# Fitting a nanobody to DsrO

The starting design is a 118-residue nanobody that rests mainly through its CDR2 and CDR3 loops on DsrO, a putative sulfite reductase-associated electron transfer protein from bacteria. Every structure and outcome here is a computed prediction rather than a measurement.

Target sequence: MNEQRREFIRLAGMGFLASVGATCGLMSSAPLEATDLTVFADSGNGAVRWGMLVDTRKCREGCNKCIESCHTVHNVPDFASAKERVQWIEKRPVASLFSERKALPAQSATLPALCNHCAKAPCVTACPTSAIFRRYDGIVGLDFHRCIGCRACMTACPYSAISFNWKAPRPAIKSLSDGYPTREQGMVEKCNFCSERLAKGLMPACAESCPEHALVFGNLNDPASEIRTLLASSRTLQRKAEQGTKPSVFYII

Starting nanobody: QVQLVESGGGLVQPGGSLRLSCVDSRSDPIPYGTNWYRQAPGKERELVAALLLFGATDYADSVKGRFTISRDNAKNTVYLQMRDLKPEDTAVYYCNLRPRLGEPRSPWGQGTQVTVSS

This is the structural model for those sequences.
């Protein structure tokens, strides 16, 4: 195997049969960013591992309901300048989400992109104050009180999923929600999988607000969950899986 | 398991109006995340109207401006007000809940027939 392979990896297909001629560089399937669901599954011993699935076939062209609801619930400021923009979720061109070697048909020119809540999160490693941390349920959280505004996490994140408050956010929030604290100038913010809503048994705002049910949220460790059923029955990809971050966000193609 | 029941369909002339009703079979409150769908003969079921968070609504382009989804909390009812009906609106109409955290998807009801013909 003289070439770097960015392939879908399967336990059953890989190198157990090192018979005569041990050619186990591997017979690799071709898809980039392929999902290996079984590597991340924990046993059904009560552990929760949250995940999100984006059904690219259902995301409606021109729809921003997921963005609107998320930003309303989390008091995300609405700045006009791209340089100052703060986003927890956005819709990005399909070509910008995946590697250049993957052309994916989709119903929309743009698809939702949010923090991938990585199991090997470079933003957690980069944070000098542990303001960014990984929870036991897989959520990558952010403690605003510990953020010193260094932006190391933004540089470390390969998905550009972390925003910085260059200006005071409160004046750019038209309708305050009392369900989530506002941030201050000089701190970062990002998607938190709606951990405050999950604590109340509620769905993430983006998933709740998607009229087409293109955003599916659930427990990756529950084989009976809708997200697991869809992962088992669909071709899926993770963004930039070759980076080794182990994303918890999956895309049906 | 929540069971939703549709009613209010019927035969109407083009340009007419109907109001469809969606209730829980046990008369319990209907939460947000309740949508109206329709299925014409030989076609797939399609979203018509959605009742979202914070009183937000969403509509298929084909019905925007003619249909209004609403909720009456006093009657535990979600409505679909249909105005300026057209022959292409002929279908069986369904209401259904969106999946909730930790709950199975609600089954489809029998629906209510809307027929628009002169």
């Amino acid at each position: 195997m003289n070439e770097q392979r960015r392939e879908f990896i399967r336990l059953a297909g890989m190198g157990f049969l090192a018979s005569v001629g041990a050619t186990c560089g591997l017979m690799s399937s071709a898809p980039l960013e392929a999902t290996d669901l079984t590597v991340f599954a924990d046993s059904g011993n009560g552990a929760v591992r949250w995940g999100m699935l984006v059904d690219t076939r259902k995301c409606r062209e021109g729809c921003n309901k997921c963005i609107e609801s998320c930003h309303t619930v989390h008091n995300v400021p609405d700045f006009a300048s791209a340089k100052e923009r703060v986003q927890w979720i956005e819709k990005r061109p399909v070509a910008s989400l995946f590697s250049e070697r993957k052309a994916l048909p989709a119903q929309s020119a743009t698809l939702p992109a949010l923090c991938n809540h990585c199991a090997k999160a470079p933003c957690v490693t980069a944070c000098p104050t542990s303001a960014i941390f990984r929870r036991y349920d897989g959520i990558v959280g952010l403690d605003f009180h510990r953020c010193i505004g260094c932006r190391a996490c933004m540089t470390a994140c390969p998905y550009s999923a972390i925003s910085f408050n260059w200006k005071a956010p409160r004046p750019a929030i038209k309708s305050l929600s009392d369900g989530y604290p506002t941030r201050e100038q000089g701190m970062v913010e990002k998607c938190n999988f709606c951990s405050e809503r999950l604590a109340k048994g509620l769905m993430p705002a983006c998933a709740e607000s998607c009229p087409e049910h293109a955003l599916v949220f659930g427990n990756l460790n529950d084989p009976a969950s809708e997200i697991r059923t869809l992962l088992a029955s669909s071709r899926t990809l993770q963004r930039k899986a070759e980076q080794g971050t182990k994303p918890s966000v999956f895309y049906i193609i | 398991q929540v069971q939703l029941v549709e009613s209010g369909g019927g035969l109407v002339q083009p340009g007419g109006s109907l109001r469809l009703s969606c209730v829980d079979s046990r008369s319990d409150p209907i939460p947000y995340g309740t949508n109206w769908y329709r299925q014409a003969p030989g076609k797939e079921r399609e979203l018509v109207a959605a009742l979202l968070l914070f009183g937000a609504t969403d509509y298929a382009d084909s019905v925007k401006g003619r249909f209004t989804i609403s909720r009456d909390n006093a009657k535990n009812t979600v409505y679909l007000q249909m105005r300026d009906l057209k022959p292409e609106d002929t279908a069986v109409y369904y209401c259904n809940l969106r999946p909730r955290l930790g709950e199975p998807r609600s089954p489809w009801g029998q629906g209510t027939q809307v027929t628009v013909s002169s």

Numbering runs sequentially along each chain, without an antibody scheme. In CDR2, the nanobody's L52, L53 and F54 lie against target helices, while its D58 pairs with target R60. In CDR3, R98 reaches the target's backbone and L101 occupies a largely hydrophobic patch. Framework residue L47 leans on target P211.

## Polar contacts and loop positions

The first variant is D58E. The nanobody's D58 forms a salt bridge with target R60 and touches target K65 and P211. The predicted verdict on binding is strongly unfavorable, and the starting design remains the current lead. No reliable pose emerges. Glutamate keeps the charge but adds a methylene, so reach may matter here as well as charge.

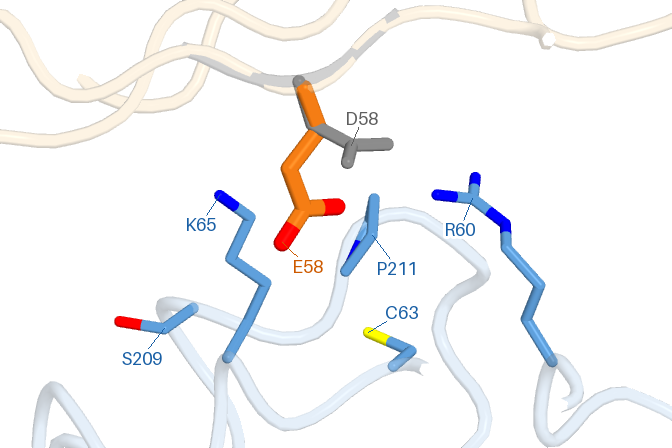
D58E is laid onto the earlier pose, with the old side chain gray, the new one orange, and target residues including R60, K65 and P211 blue. These views use one predicted model apiece and draw its polar contacts as dashes; only those that persist from model to model count as bonds in the text.

R98G changes a CDR3 arginine that hydrogen-bonds to the backbone of target A207, E208 and C210 and rests against H213. Predicted affinity falls sharply, and the nanobody cannot be placed with confidence. Losing the side chain probably leaves this surface uncovered and the loop more flexible.

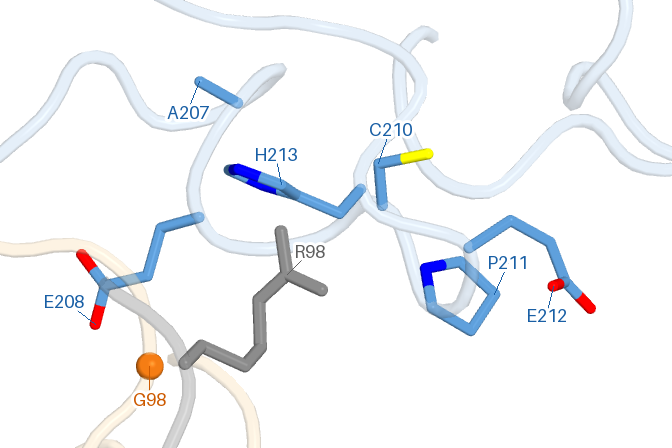
R98G is shown with target A207, E208, C210 and H213.

G33A adds a methyl group in CDR1, where glycine only grazes target E208. The substitution is predicted to be strongly affinity-reducing. There is no dependable pose, and the faint original contact does not explain the loss.

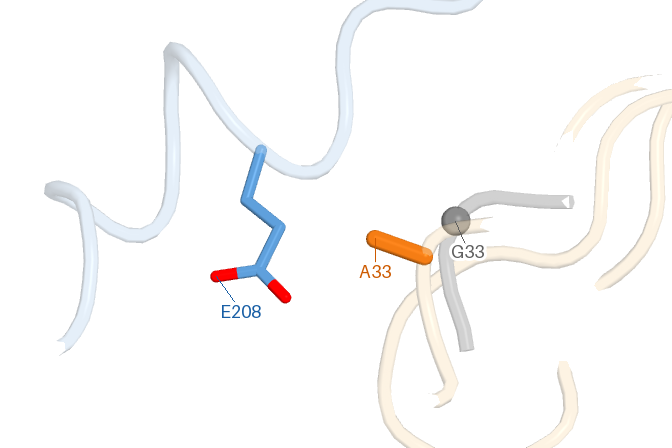
G33A is shown beside target E208.

Y59S replaces a CDR2 tyrosine that has no consistent contact with DsrO. Modelled with the target, this variant seems a much weaker binder. Its placement is uncertain. The ring may support the nanobody's own structure, though the interface contacts cannot confirm that.

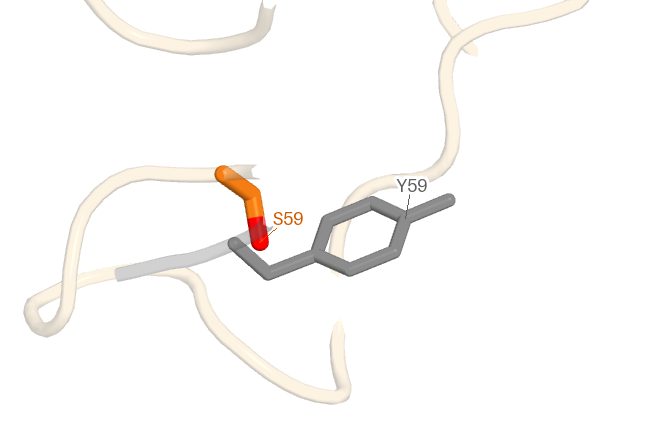
Y59S is shown with no target residue near enough to draw.

## CDR3 against the target

R98Y puts an aromatic ring in place of the arginine that bonds to the backbone of target A207, E208 and C210. The predicted grip is far tighter than before, and this variant becomes the current lead.

The nanobody's Y98 gives up those hydrogen bonds and lies against target M203, A207, E208 and H213. Nearby, its L101 gains a backbone-to-backbone hydrogen bond with target G201 while losing touch with L202. Together with the glycine result, this suggests that the site rewards surface coverage, which a broad ring supplies better than a flexible, charged chain.

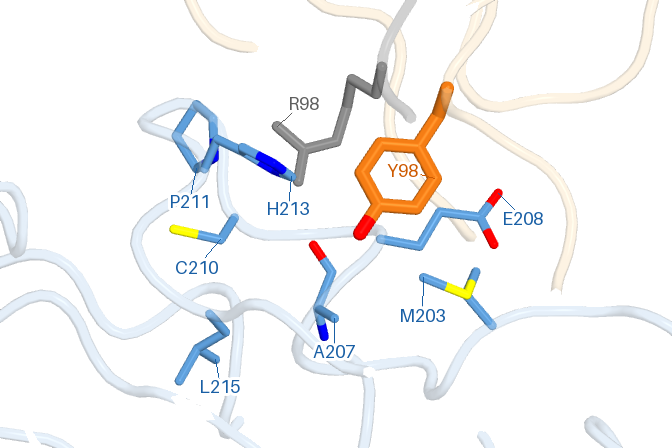
R98Y is shown among target M203, A207, E208 and H213.

L101I moves the branch point of a leucine that touches target W50, L198, G201, M203 and F217. The computed verdict is unfavorable, so the current lead stays. Isoleucine keeps the G201 hydrogen bond but trades target L198 for L202. Elsewhere, nanobody R100 gains contact with target G201, while L47 loses target P211 and T57 loses its backbone hydrogen bond to target K65. The new shape may shift how the whole nanobody sits.

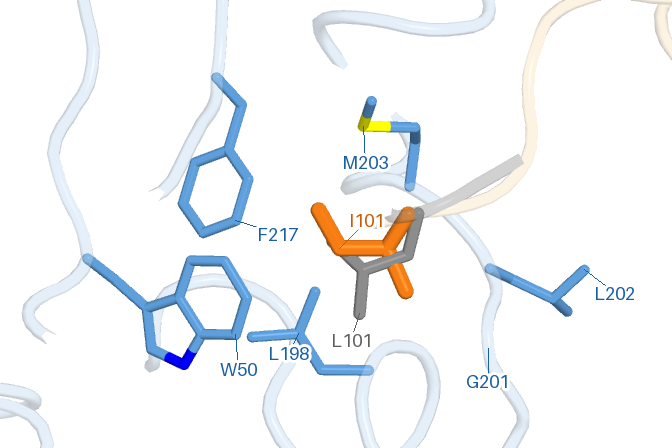
L101I is shown with target W50, L198, L202 and F217.

## Across the binding loops

G33R+F54R+L101I alters the glycine near target E208, the phenylalanine on target T72 and V73, and the leucine in the hydrophobic patch. Expected affinity falls far below that of the current lead. No trustworthy pose results. Arginine could crowd position 33 or suit the nonpolar contact at 54 poorly, but these effects cannot be separated.

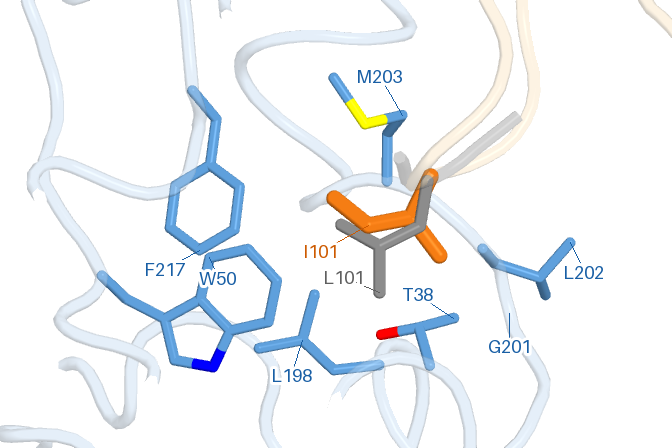
The L101I part of this variant is shown with target W50, L198, M203 and F217.

G33Y+L53V+F54Y changes the same glycine and phenylalanine, along with the leucine that touches target A205 and E208. The combination is predicted to be strongly affinity-reducing.

The nanobody's Y33 now touches target E208 and S209 and bonds to the backbone of S209 and C210. Its V53 meets target S69 instead, Y54 stays on target T72 and V73, and Y98 gains a bond to the backbone of target L215. However, T57 loses its bond to target K65, and D58 loses target P211. The new hydrogen bonds may come at the cost of CDR2's fit, though no single substitution can be blamed.

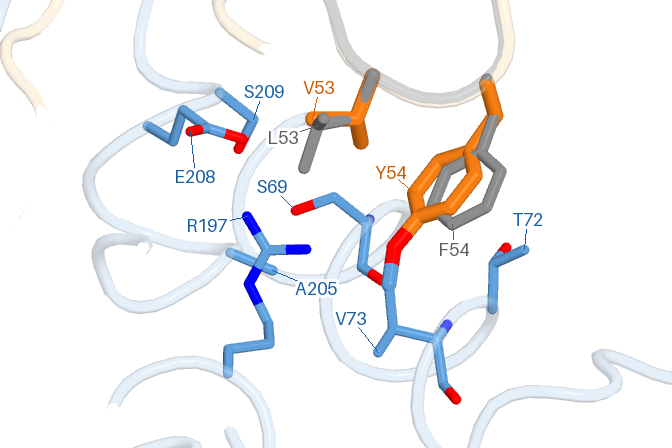
F54Y and L53V are shown with target S69, T72, V73, A205 and E208.

L52E+F54M+Y98H replaces the leucine on target K65 and S209, the phenylalanine on target T72 and V73, and the tyrosine spanning target M203, A207, E208 and H213. In the model, this appears to be a much weaker binder. It has no well-defined pose. Burying a charge while replacing two large rings plausibly sacrifices too much packing.

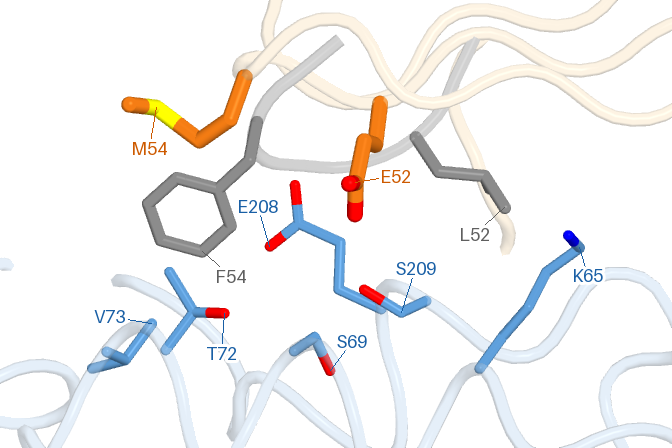
F54M and L52E are laid onto the earlier pose beside target K65, T72, V73 and S209.

G33A+G55D+L101I changes the glycine grazing target E208, a CDR2 glycine with no lasting target contact, and the leucine beside target W50. The predicted grip is tighter, and all three substitutions join R98Y in the current lead.

The nanobody's A33 rests on target E208 and makes a backbone hydrogen bond to it. Its I101 keeps the leucine's partners and adds target L202. D55 makes no stable contact, and D58 loses target K65. Both G33A and L101I fare worse alone, although G33A is tested alone only before R98Y. Their effects may depend on context, or G55D may outweigh them.

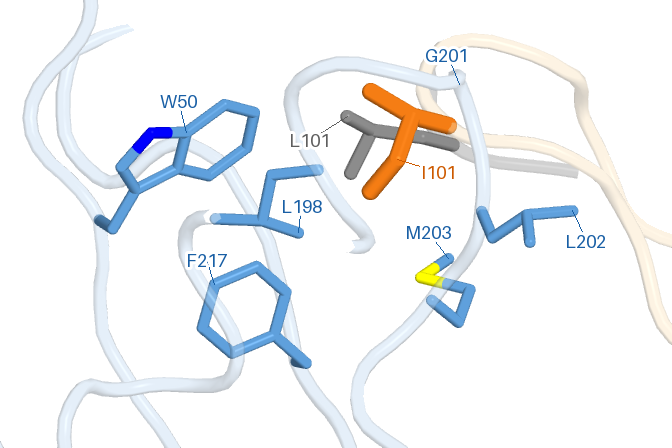
The L101I part of this variant is shown with target W50, L198, L202 and F217.

## CDR1, CDR3 and their surroundings

Y32T shrinks a CDR1 tyrosine that only brushes target L202 and E208. Predicted affinity rises sharply, and Y32T is carried forward. The threonine settles against target E208, while nanobody R100 loses a hydrogen bond to the backbone of target K200. A compact side chain may let CDR1 sit closer, though the contacts hardly account for so large a gain.

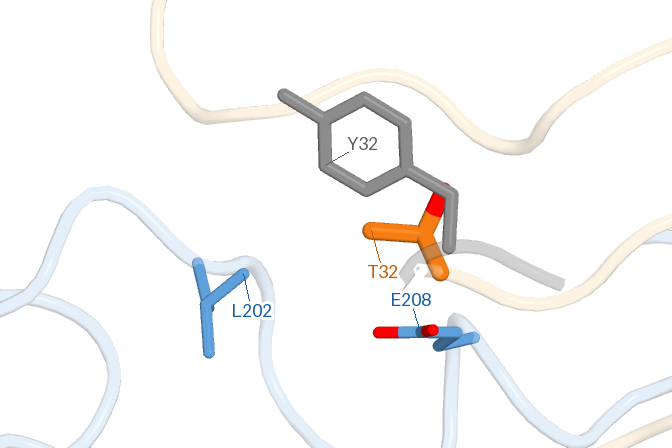
Y32T is shown with target L202 and E208.

I101M replaces the isoleucine now touching target W50, L198, G201, M203 and F217. The substitution is predicted to be about affinity-neutral, and the current lead keeps isoleucine. Methionine loses target F217 but retains the rest, including the G201 backbone bond. Its flexible, nonpolar chain seems an adequate substitute.

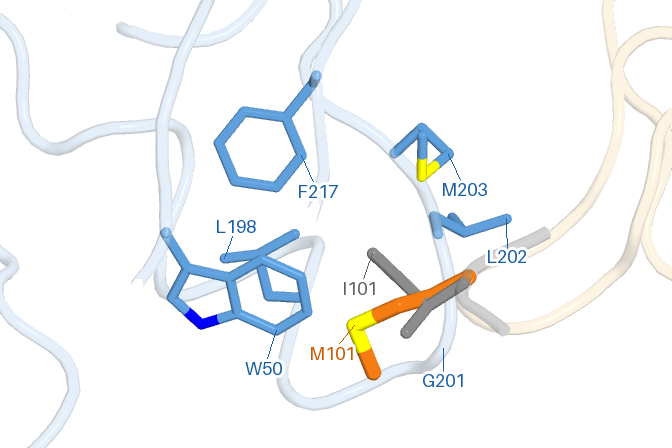
I101M is shown with target W50, L198, M203 and F217.

T57N+I101F+R105S changes that same isoleucine, the threonine whose backbone bonds to target K65, and a CDR3 arginine that hydrogen-bonds to target H213 and forms a salt bridge with E226. The modelled verdict on binding is unfavorable.

The nanobody's N57 keeps the backbone bond, F101 trades target F217 for L202, and S105 scarcely reaches target E226. Losing the arginine's interactions is a plausible cause, but no variant isolates it.

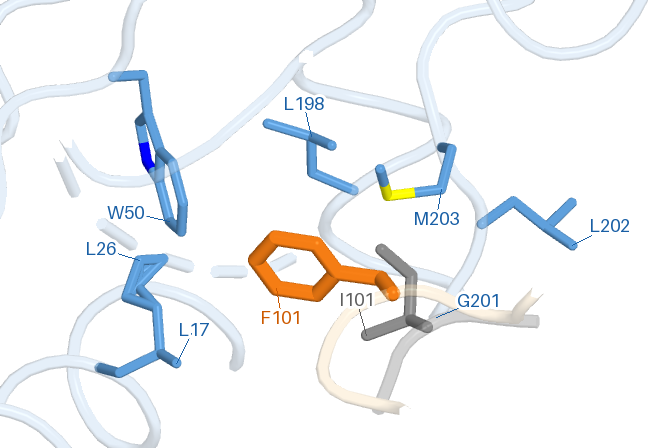
The I101F part of this variant is shown with target W50, L198, L202 and M203.

I30V trims a CDR1 isoleucine that rests on target L202. The modelled variant seems much the same as a binder, and the current lead is unchanged. Valine only skims that leucine, suggesting that this contact contributes little.

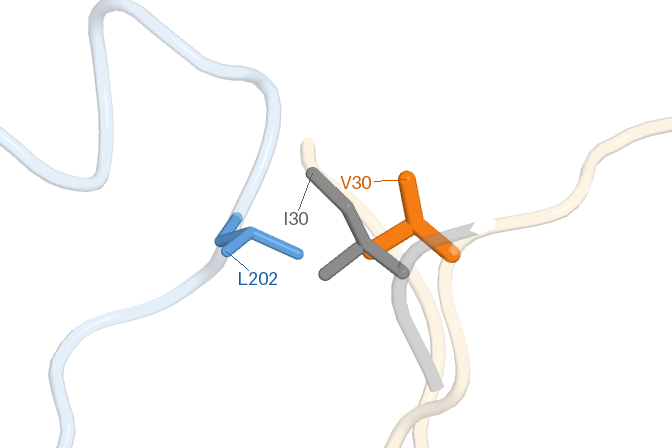
I30V is shown beside target L202.

P99L replaces a CDR3 proline that, in the current lead, lightly brushes target M203. The predicted grip is far looser than before. Leucine makes the same faint contact, while nanobody R105 loses its packing against target E226. Proline's constrained backbone probably helps hold CDR3 in shape.

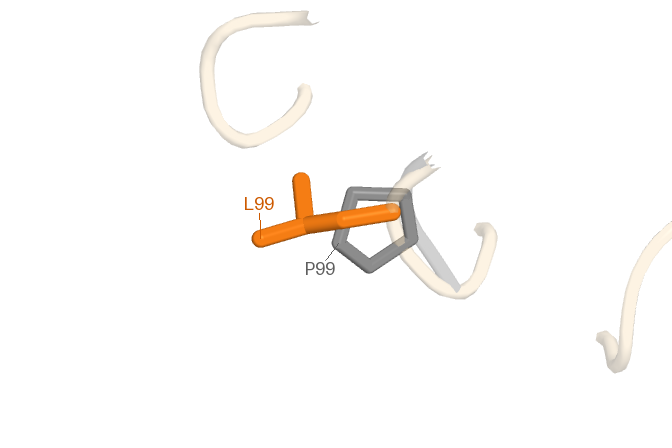
P99L is shown with no target residue near enough to draw.

A33V enlarges the alanine that touches target E208 and bonds to it through the backbone. The predicted verdict is unfavorable, so alanine stays. Valine preserves both interactions, and nanobody Y37 gains a hydrogen bond to target H213. However, R105 loses its hold on that histidine, and L53 loses target E208. The extra bulk may nudge neighboring loops out of place.

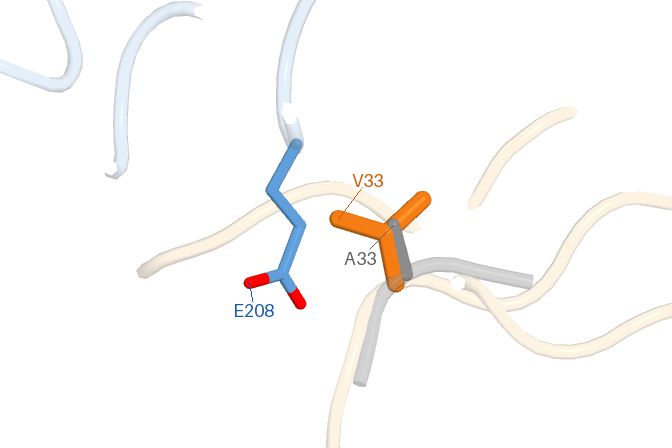
A33V is shown beside target E208.

## The whole interface

The best design overall is Y32T+G33A+G55D+R98Y+L101I. It has a confidently modelled interface and is predicted to bind far better than the starting design.

Final nanobody: QVQLVESGGGLVQPGGSLRLSCVDSRSDPIPTATNWYRQAPGKERELVAALLLFDATDYADSVKGRFTISRDNAKNTVYLQMRDLKPEDTAVYYCNLYPRIGEPRSPWGQGTQVTVSS

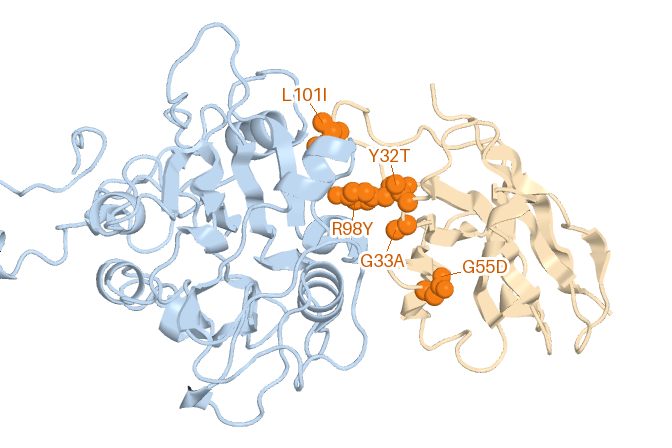
The final complex shows DsrO in pale blue and the nanobody in pale orange, with side chains that differ from the start as orange spheres.

In CDR3, the predictions favor tyrosine at 98 across target M203, A207, E208 and H213, and a nonpolar chain such as isoleucine or methionine at 101, beside target W50 and L198. They support keeping proline at 99 and, less certainly, arginine at 105 opposite target E226.

In CDR2, they favor aspartate at 58 facing target R60 and tyrosine at 59. Hydrophobic residues at 52, 53 and 54 cover the target helices, though these positions are tested only in combinations. In CDR1, compact threonine and alanine at 32 and 33 suit target E208, with alanine succeeding only alongside other changes.

The predictions argue against bulk at 33, a longer acid at 58 and an empty position 98. They also discourage treating nanobody residues such as Y59 and P99 as expendable just because they make little contact with the target.